User: The target, a DUF4176 domain-containing protein from Bacilli, is MSEKLYPLGTVVYLKEGTEKLMIIGRGVVYQDQETNSEMFVDYMGCLYPSGINPNNTIFFNQENIDRVVFKGFVDEEEERFIEIYQNWEKSLSIPKKKID
The starting nanobody is EVQLVESGGGLVQPGGSLRLSCAASGFTLNSFDAIHWVRRAPGKGEELVARISLINGATYYADSVKGRFTISADISKNTAYLQMNSLRVEDTAVYYCARSPAIRTFFDPPNGFQHWGQGTLVTVSS

Predicted structure:
Amino acid sequence: MSEKLYPLGTVVYLKEGTEKLMIIGRGVVYQDQETNSEMFVDYMGCLYPSGINPNNTIFFNQENIDRVVFKGFVDEEEERFIEIYQNWEKSLSIPKKKID
Amino acid sequence: EVQLVESGGGLVQPGGSLRLSCAASGFTLNSFDAIHWVRRAPGKGEELVARISLINGATYYADSVKGRFTISADISKNTAYLQMNSLRVEDTAVYYCARSPAIRTFFDPPNGFQHWGQGTLVTVSS
């Protein structure tokens, strides 16, 4: 079974998390405090159902997901995008941040 | 009109302190903004001094200022700050604040700075 990036709008629980998160961003690049350099993560999430809050935006990766509560919308545009995303990720020089 | 306005510069002796302010006008700072302090010494190029991301509070400091400068933001006052301690003569420059997105995606090109203020002069001399 191939591993696929979950679509936007997907709702998940993280390992050791007790709150639902909705995926609102993918392939997210930000400035990391520990390395002083750009790093990326698979996902940016917000608390479900309250939504975006500057104090509650959460970065996480595929391996941090414990359970998918609801899988977001997928159409042909999403399917084509995932192929492009995978190719871009393979060529990317920005390191991935490990989230524990 | 969307503006960033710097203030707080001046003349200070080596070892002294100043606090710079960067006030946003015409828009409200939000979680998707990052504020940068950039300086330009006479006859030199631009140096990124500090950055704060409003989405997660993450900060960046140039090695030349690390441990001496602190960037912060107060969203309720629509203002970012640069606390400059233990100032040195080489810190003399015009200091600018600039706005950029706090995050991007790796499938979009890197963002440039969207707005610049007019700058505030910091002079460190005896």
């Amino acid at each position: 079974m191939s591993e696929k990036l979950y679509p936007l709008g997907t709702v998940v629980y993280l390992k050791e998390g007790t709150e639902k998160l909705m995926i609102i961003g993918r392939g997210v690049v930000y400035q990391d405090q520990e390395t002083n350099s750009e790093m990326f993560v698979d996902y940016m999430g917000c608390l479900y159902p309250s939504g975006i809050n500057p104090n509650n935006t959460i970065f996480f990766n595929q391996e941090n997901i414990d359970r998918v509560v609801f899988k977001g919308f997928v159409d042909e545009e999403e399917e084509r995008f995932i192929e492009i995303y995978q190719n871009w990720e393979k060529s990317l020089s920005i390191p991935k941040k490990k989230i524990d | 009109e969307v503006q960033l306005v710097e203030s707080g510069g001046g003349l200070v002796q080596p070892g002294g302190s100043l606090r710079l302010s960067c006030a946003a006008s015409g828009f409200t700072l939000n979680s998707f903004d990052a504020i940068h302090w950039v300086r330009r010494a006479p006859g030199k190029g631009e140096e990124l001094v500090a950055r704060i991301s409003l989405i997660n509070g993450a900060t960046y400091y140039a090695d030349s200022v690390k441990g001496r400068f602190t960037i912060s933001a107060d969203i309720s006052k629509n203002t970012a700050y640069l606390q400059m301690n233990s100032l040195r003569v080489e810190d003399t420059a015009v200091y600018y604040c600039a706005r950029s997105p706090a995050i991007r995606t790796f499938f979009d090109p890197p963002n440039g700075f969207q707005h610049w203020g007019q700058g505030t002069l910091v002079t460190v001399s005896s």
Where do they meet?

Advisor: The binder's CDR3 lies along target Gly27 to Val29 and reaches the helix bearing Phe81, Tyr85 and Trp88. CDR2 touches target Thr57 and Phe59, and CDR1 touches target Ile52. Numbering is sequential along each chain, without an antibody scheme. All structures and binding effects here are computed, not measured.

User: Binder Arg104, in CDR3, packs against target Val29, shares a backbone hydrogen bond with it, and forms a salt bridge with Glu38. Predict the consequence of Arg104 to Lys.

Advisor: Probably weaker engagement. No reliable pose emerges. Charge alone seems insufficient, perhaps because lysine lacks arginine's reach and broad hydrogen-bonding tip.

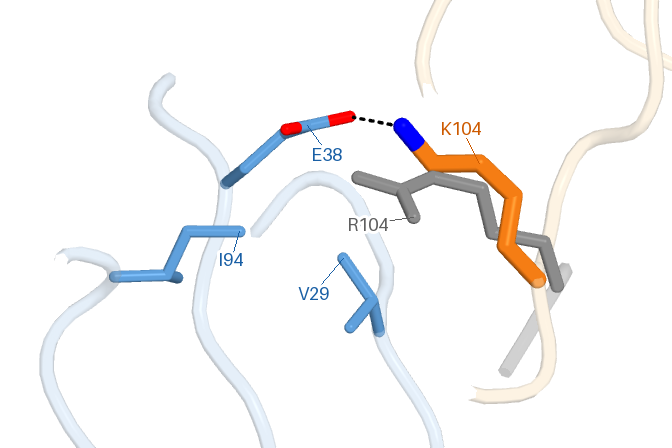
Arg104 to Lys, with the old side chain gray, the new orange, and target Val29, Glu38 and Ile94 blue. These views use one predicted model apiece and draw its polar contacts as dashes; a bond that most other predictions lack is treated as absent in the text.

User: Binder Ile103, in CDR3, rests on target Val28 and Met44. With Ile103 to Asp, is binding tightened or loosened?

Advisor: Greatly loosened, the prediction suggests, with no dependable placement. Burying a charge against those nonpolar strand residues is probably costly.

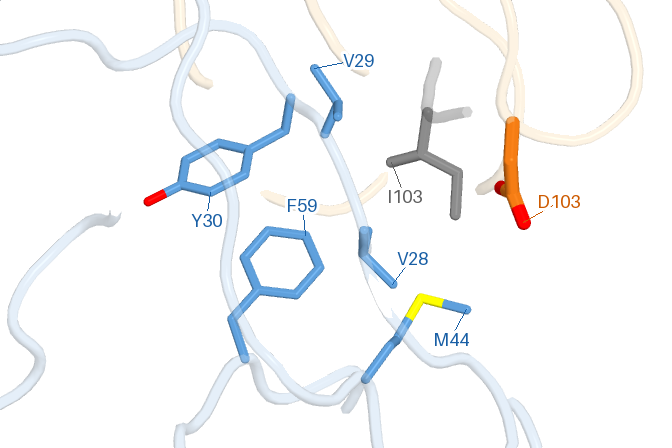
Ile103 to Asp, overlaid on the earlier pose, near target Val28, Met44 and Phe59.

User: Binder Ile55, in CDR2, touches target Thr57 and Phe59, while CDR3's Pro109 has no stable contact. Is the effect of Ile55 to Leu plus Pro109 to Glu on affinity positive, negative, or null?

Advisor: Positive, as predicted, so both enter the running best. Leu55 meets target Tyr30 and Phe59, and binder Thr59 gains a backbone hydrogen bond to target Gln31. Leucine's shape may seat CDR2 better, though Glu109, still without a partner, could also contribute.

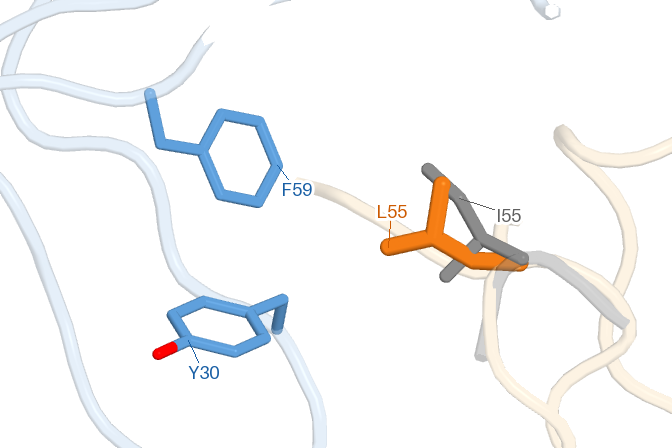
Ile55 to Leu near target Tyr30 and Phe59, with the old binder overlaid on the new pose.

User: Binder Phe106, in CDR3, bonds backbone to backbone with target Gly27 and packs against it, Phe40, Tyr85, Trp88, Glu89 and Leu92. Claim: Phe106 to Tyr binds about as well as the running best. True or false?

Advisor: False; it is predicted to bind worse. Tyr106 touches only target Ile84 and Trp88, losing the backbone bond. Its hydroxyl may fit poorly in this largely nonpolar pocket.

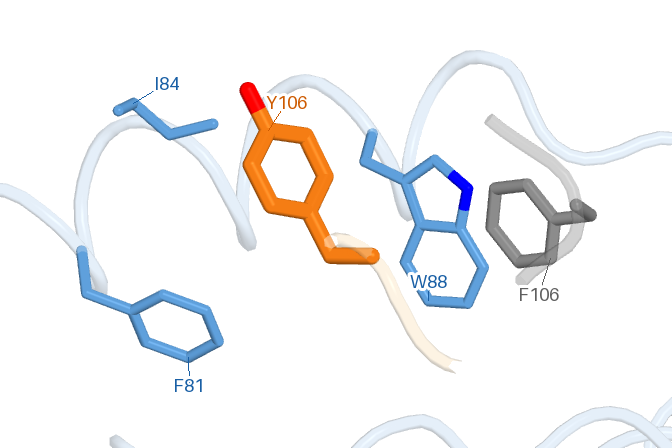
Phe106 to Tyr near target Phe81, Ile84 and Trp88, with the old binder overlaid on the new pose.

User: Binder Phe107, in CDR3, lies against target Phe81, Tyr85 and Trp88, and Arg104 pairs with target Glu38. Is Arg104 to Ile with Phe107 to Arg a help, a hindrance, or neither?

Advisor: A predicted hindrance. Ile104 keeps the backbone bond but no salt bridge, and Arg107 merely grazes target Ile84. Losing either the charge pair or the aromatic packing could be responsible.

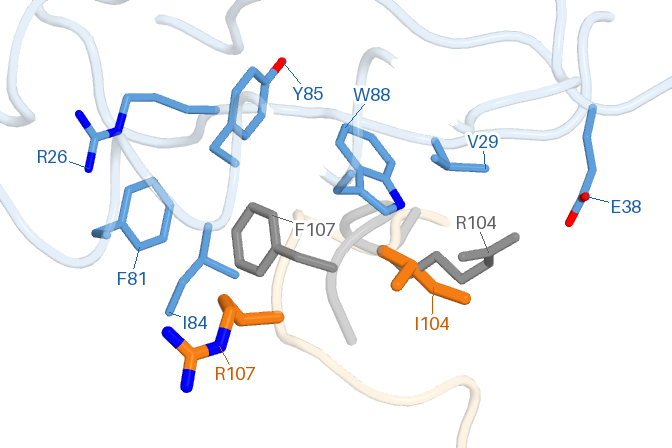
Arg104 to Ile and Phe107 to Arg near target Val29, Glu38, Phe81, Ile84 and Trp88.

User: Binder Asn56, in CDR2, hydrogen-bonds to target Gln31 and Gln33; CDR1's Asp33 has no lasting contact. Would Asp33 to Asn with Asn56 to Gly beat the running best?

Advisor: Probably not; it is expected to fall short. Gly56 keeps its backbone bond to target Gln33, but the side-chain bond to Gln31 disappears. That may explain the decline, though neither change is isolated.

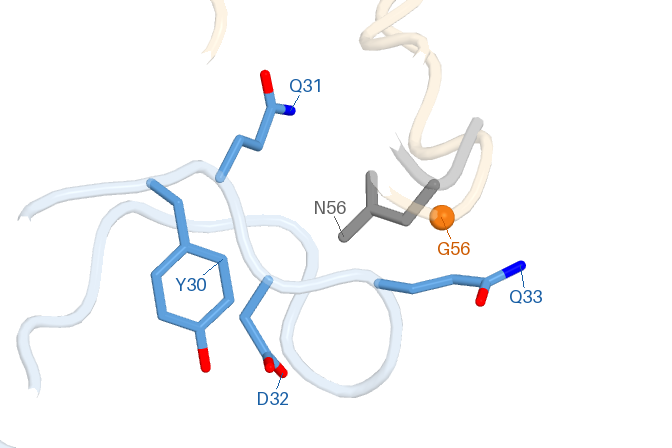
Asn56 to Gly near target Gln31 and Gln33.

User: Binder Ala58, in CDR2, touches target Gln31 and Gln33, while Phe106 fills its pocket. Predict the consequence of Ala58 to Ser with Phe106 to Thr.

Advisor: Probably much weaker engagement, without a credible pose. Threonine is likely too small to replace the ring, and the serine may add to the cost.

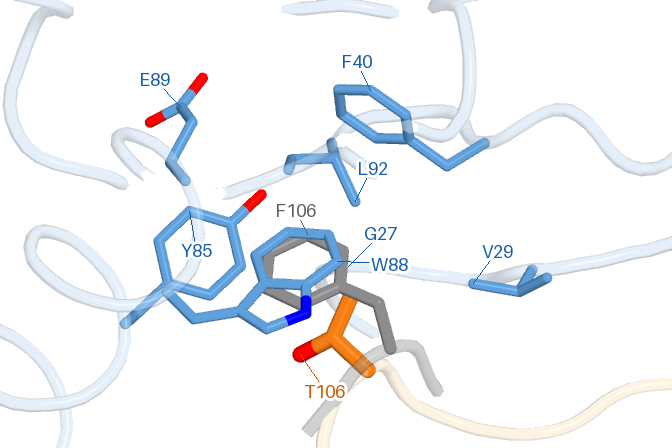
Phe106 to Thr near target Gly27, Phe40, Tyr85 and Trp88.

User: Binder Ser31, in CDR1, brushes target Pro54 and Asn55. With Ser31 to Thr, plus Phe106 to Tyr in the pocket, is binding tightened or loosened?

Advisor: Sharply loosened, by the look of the prediction, and the pose is uncertain. Tyrosine alone costs less, suggesting that a branched residue at 31 adds strain.

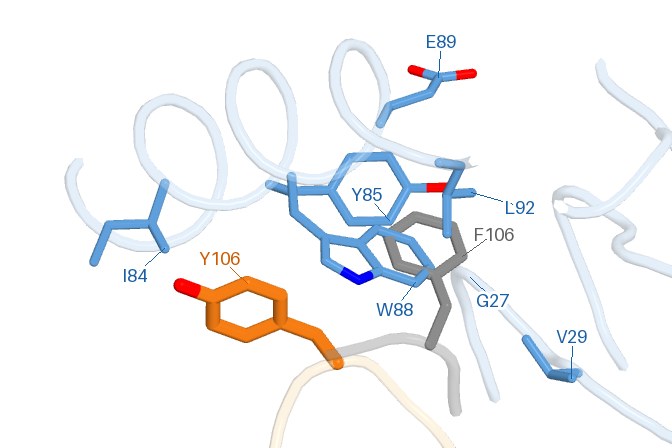
Phe106 to Tyr near target Gly27, Tyr85 and Trp88.

User: Binder Pro101 and Gly112, in CDR3, make no persistent target contact. Is the effect of Pro101 to Ser with Gly112 to Pro positive, negative, or null?

Advisor: About null, as computed, so neither is kept. Neither new residue engages the target. Binder Phe106 trades target Phe40, Glu89 and Leu92 for Phe81 and Ile84, apparently without net benefit.

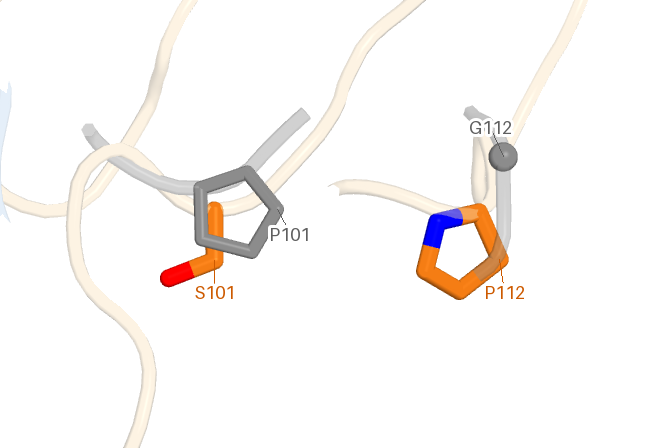
Pro101 to Ser and Gly112 to Pro, with no target residue close enough to draw.

User: Binder Gln114, in CDR3, also lacks a steady partner. Claim: Gln114 to Asp and the running best bind about equally. True or false?

Advisor: True, in the prediction. Asp114 finds no partner either, which probably explains it, and the running best stands.

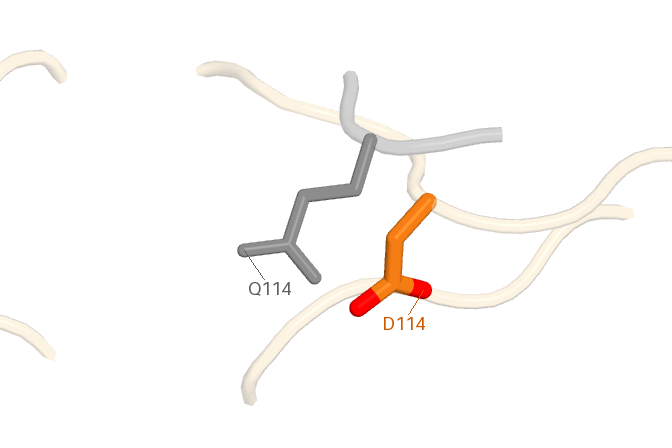
Gln114 to Asp, with no target residue close enough to draw.

User: Binder Phe32, in CDR1, covers target Ile52 and Pro54, and CDR3's Thr105 skims target Arg26 to Val29. What is your verdict on Phe32 to Arg with Thr105 to Val?

Advisor: A large predicted hindrance, with no convincing pose. Arginine probably suits that nonpolar loop patch poorly, but valine's share is unknown.

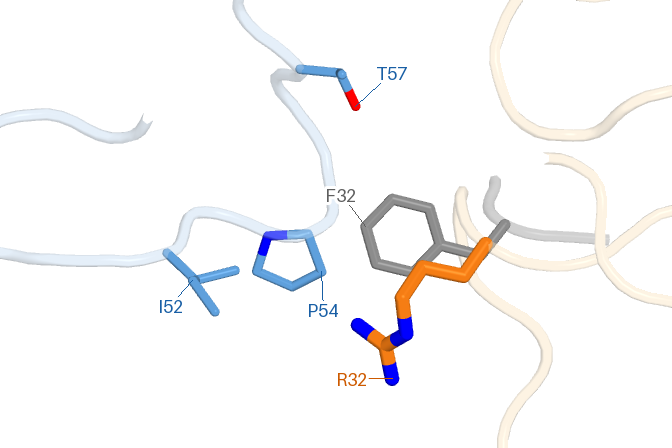
Phe32 to Arg near target Ile52, Pro54 and Thr57.

User: Binder Ile103 now rests on target Met44, and Phe107 on the helix aromatics. If built, would Ile103 to Glu with Phe107 to Met beat the running best?

Advisor: Probably not; it is predicted to fall far short and cannot be placed reliably. This step again puts an acid against nonpolar surface, and removing the ring may compound that.

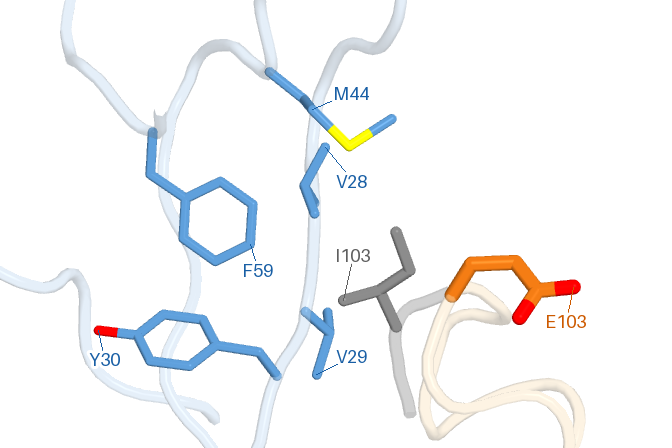
Ile103 to Glu, overlaid on the earlier pose, near target Val28, Met44 and Phe59.

User: Binder Ala102, in CDR3, lightly touches target Val29, Tyr30 and Gln31. Predict the consequence of Ala102 to Tyr with Phe107 to Val at the helix contact.

Advisor: Probably far weaker engagement. No trustworthy pose appears. Tyrosine may crowd the strand, valine may fail to reach the aromatics, or both.

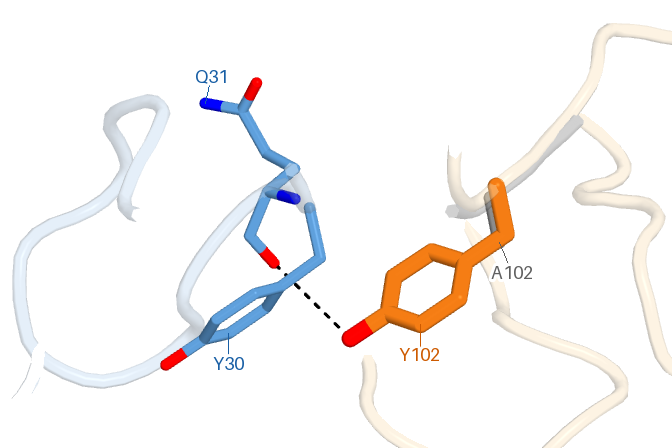
Ala102 to Tyr near target Tyr30 and Gln31.

User: Binder Ser31 still only grazes target Pro54 and Asn55. With Ser31 to Gly, is binding tightened or loosened?

Advisor: Tightened, as modelled, and the change joins the running best. Gly31 makes a backbone hydrogen bond to target Asn55, and binder Leu55 picks up target Thr57. Glycine's flexibility probably lets CDR1 approach the target loop.

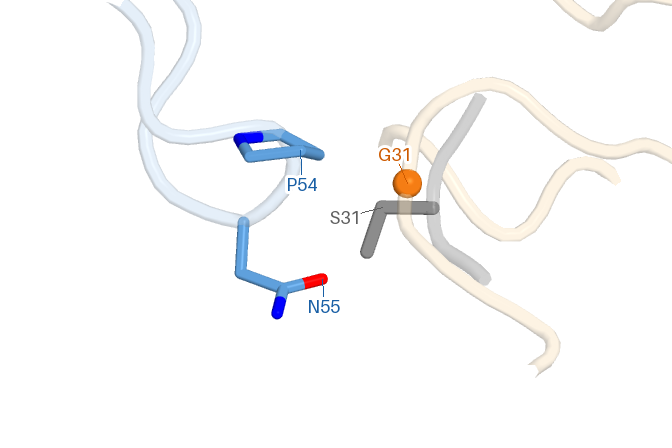
Ser31 to Gly near target Pro54 and Asn55.

User: Binder Arg104 still holds target Val29 and Glu38. Is the effect of Arg104 to Ser positive, negative, or null?

Advisor: Strongly negative, by prediction. The backbone bond survives, but the salt bridge and packing against target Val29 vanish, suggesting that the side chain itself matters.

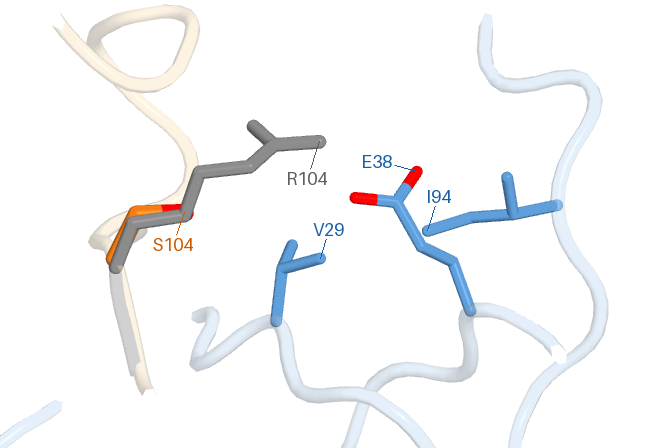
Arg104 to Ser near target Val29, Glu38 and Ile94.

User: Binder Phe113 and Gln114, in CDR3, have no regular target contact. Claim: Phe113 to Ile with Gln114 to Asp matches the running best. True or false?

Advisor: False; it is predicted to bind better, and both are kept. Neither gains a contact, so contacts do not explain this. The neutral step with Asp114 alone points to Ile113 or the combination, perhaps through loop shape.

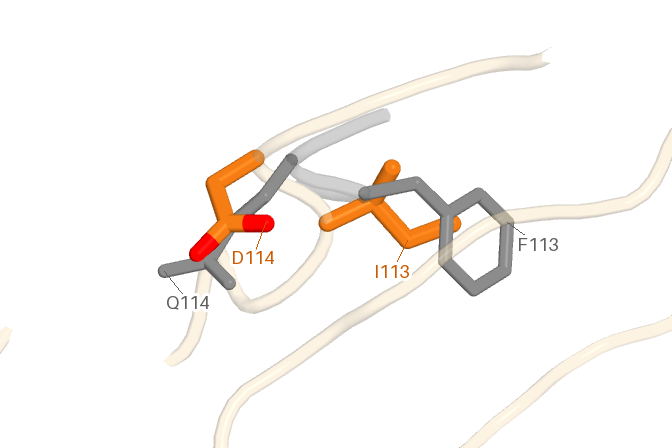
Phe113 to Ile and Gln114 to Asp, with no target residue close enough to draw.

User: Binder Arg104 pairs with target Glu38, and Thr105 skims the target strand. Is Arg104 to Leu with Thr105 to Asp a help, a hindrance, or neither?

Advisor: A severe hindrance, as computed, leaving no clear pose. Leucine cannot form the salt bridge, and aspartate may be costly to bury against the strand.

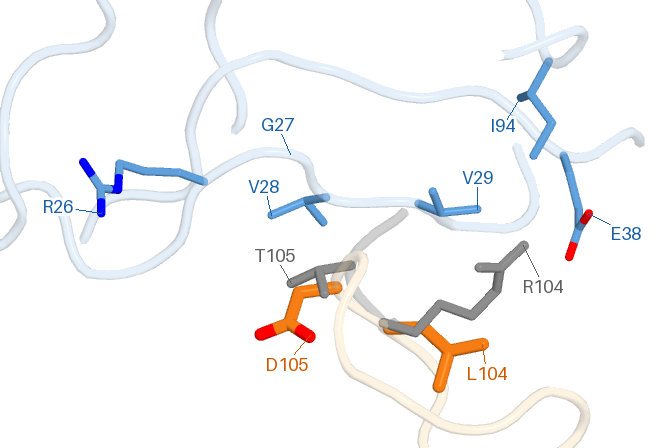
Arg104 to Leu and Thr105 to Asp near target Arg26 to Val29 and Glu38.

User: Which design is best overall?

Advisor: The one carrying Ser31 to Gly, Ile55 to Leu, Pro109 to Glu, Phe113 to Ile and Gln114 to Asp: EVQLVESGGGLVQPGGSLRLSCAASGFTLNGFDAIHWVRRAPGKGEELVARISLLNGATYYADSVKGRFTISADISKNTAYLQMNSLRVEDTAVYYCARSPAIRTFFDEPNGIDHWGQGTLVTVSS
It is predicted to bind far better than the start, with moderate confidence in its interface.

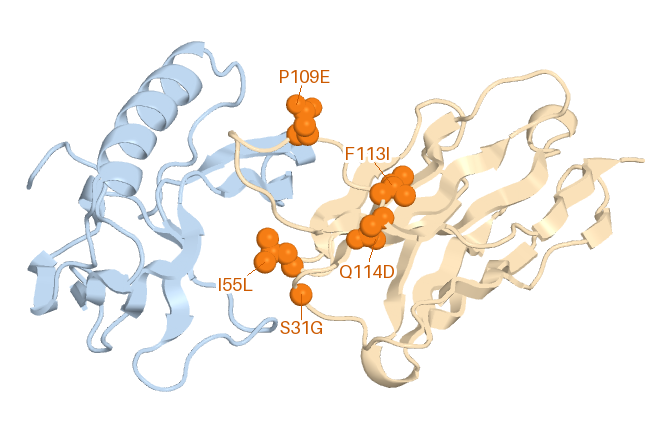
The final complex, with the target pale blue, the binder pale orange and changed side chains as orange spheres.

User: What does this target want from a binder?

Advisor: The predictions favor a CDR3 that bonds to the backbone of target Gly27 and Val29. It carries nonpolar Ile103 against target Val28 and Phe59, Arg104 for target Glu38, and Phe106 and Phe107 against the aromatic helix.

Elsewhere they favor binder Gly31 and Phe32 beside the target loop around Pro54, Leu55 against target Tyr30, Thr57 and Phe59, and Asn56 bonding to target Gln31. Evidence for binder positions 32, 55, 56 and 107 comes only from paired changes.

They disfavor acids at binder 103, replacing Arg104 even with lysine, a hydroxyl on the ring at 106 and, less certainly, losing the rings at 32, 106 or 107.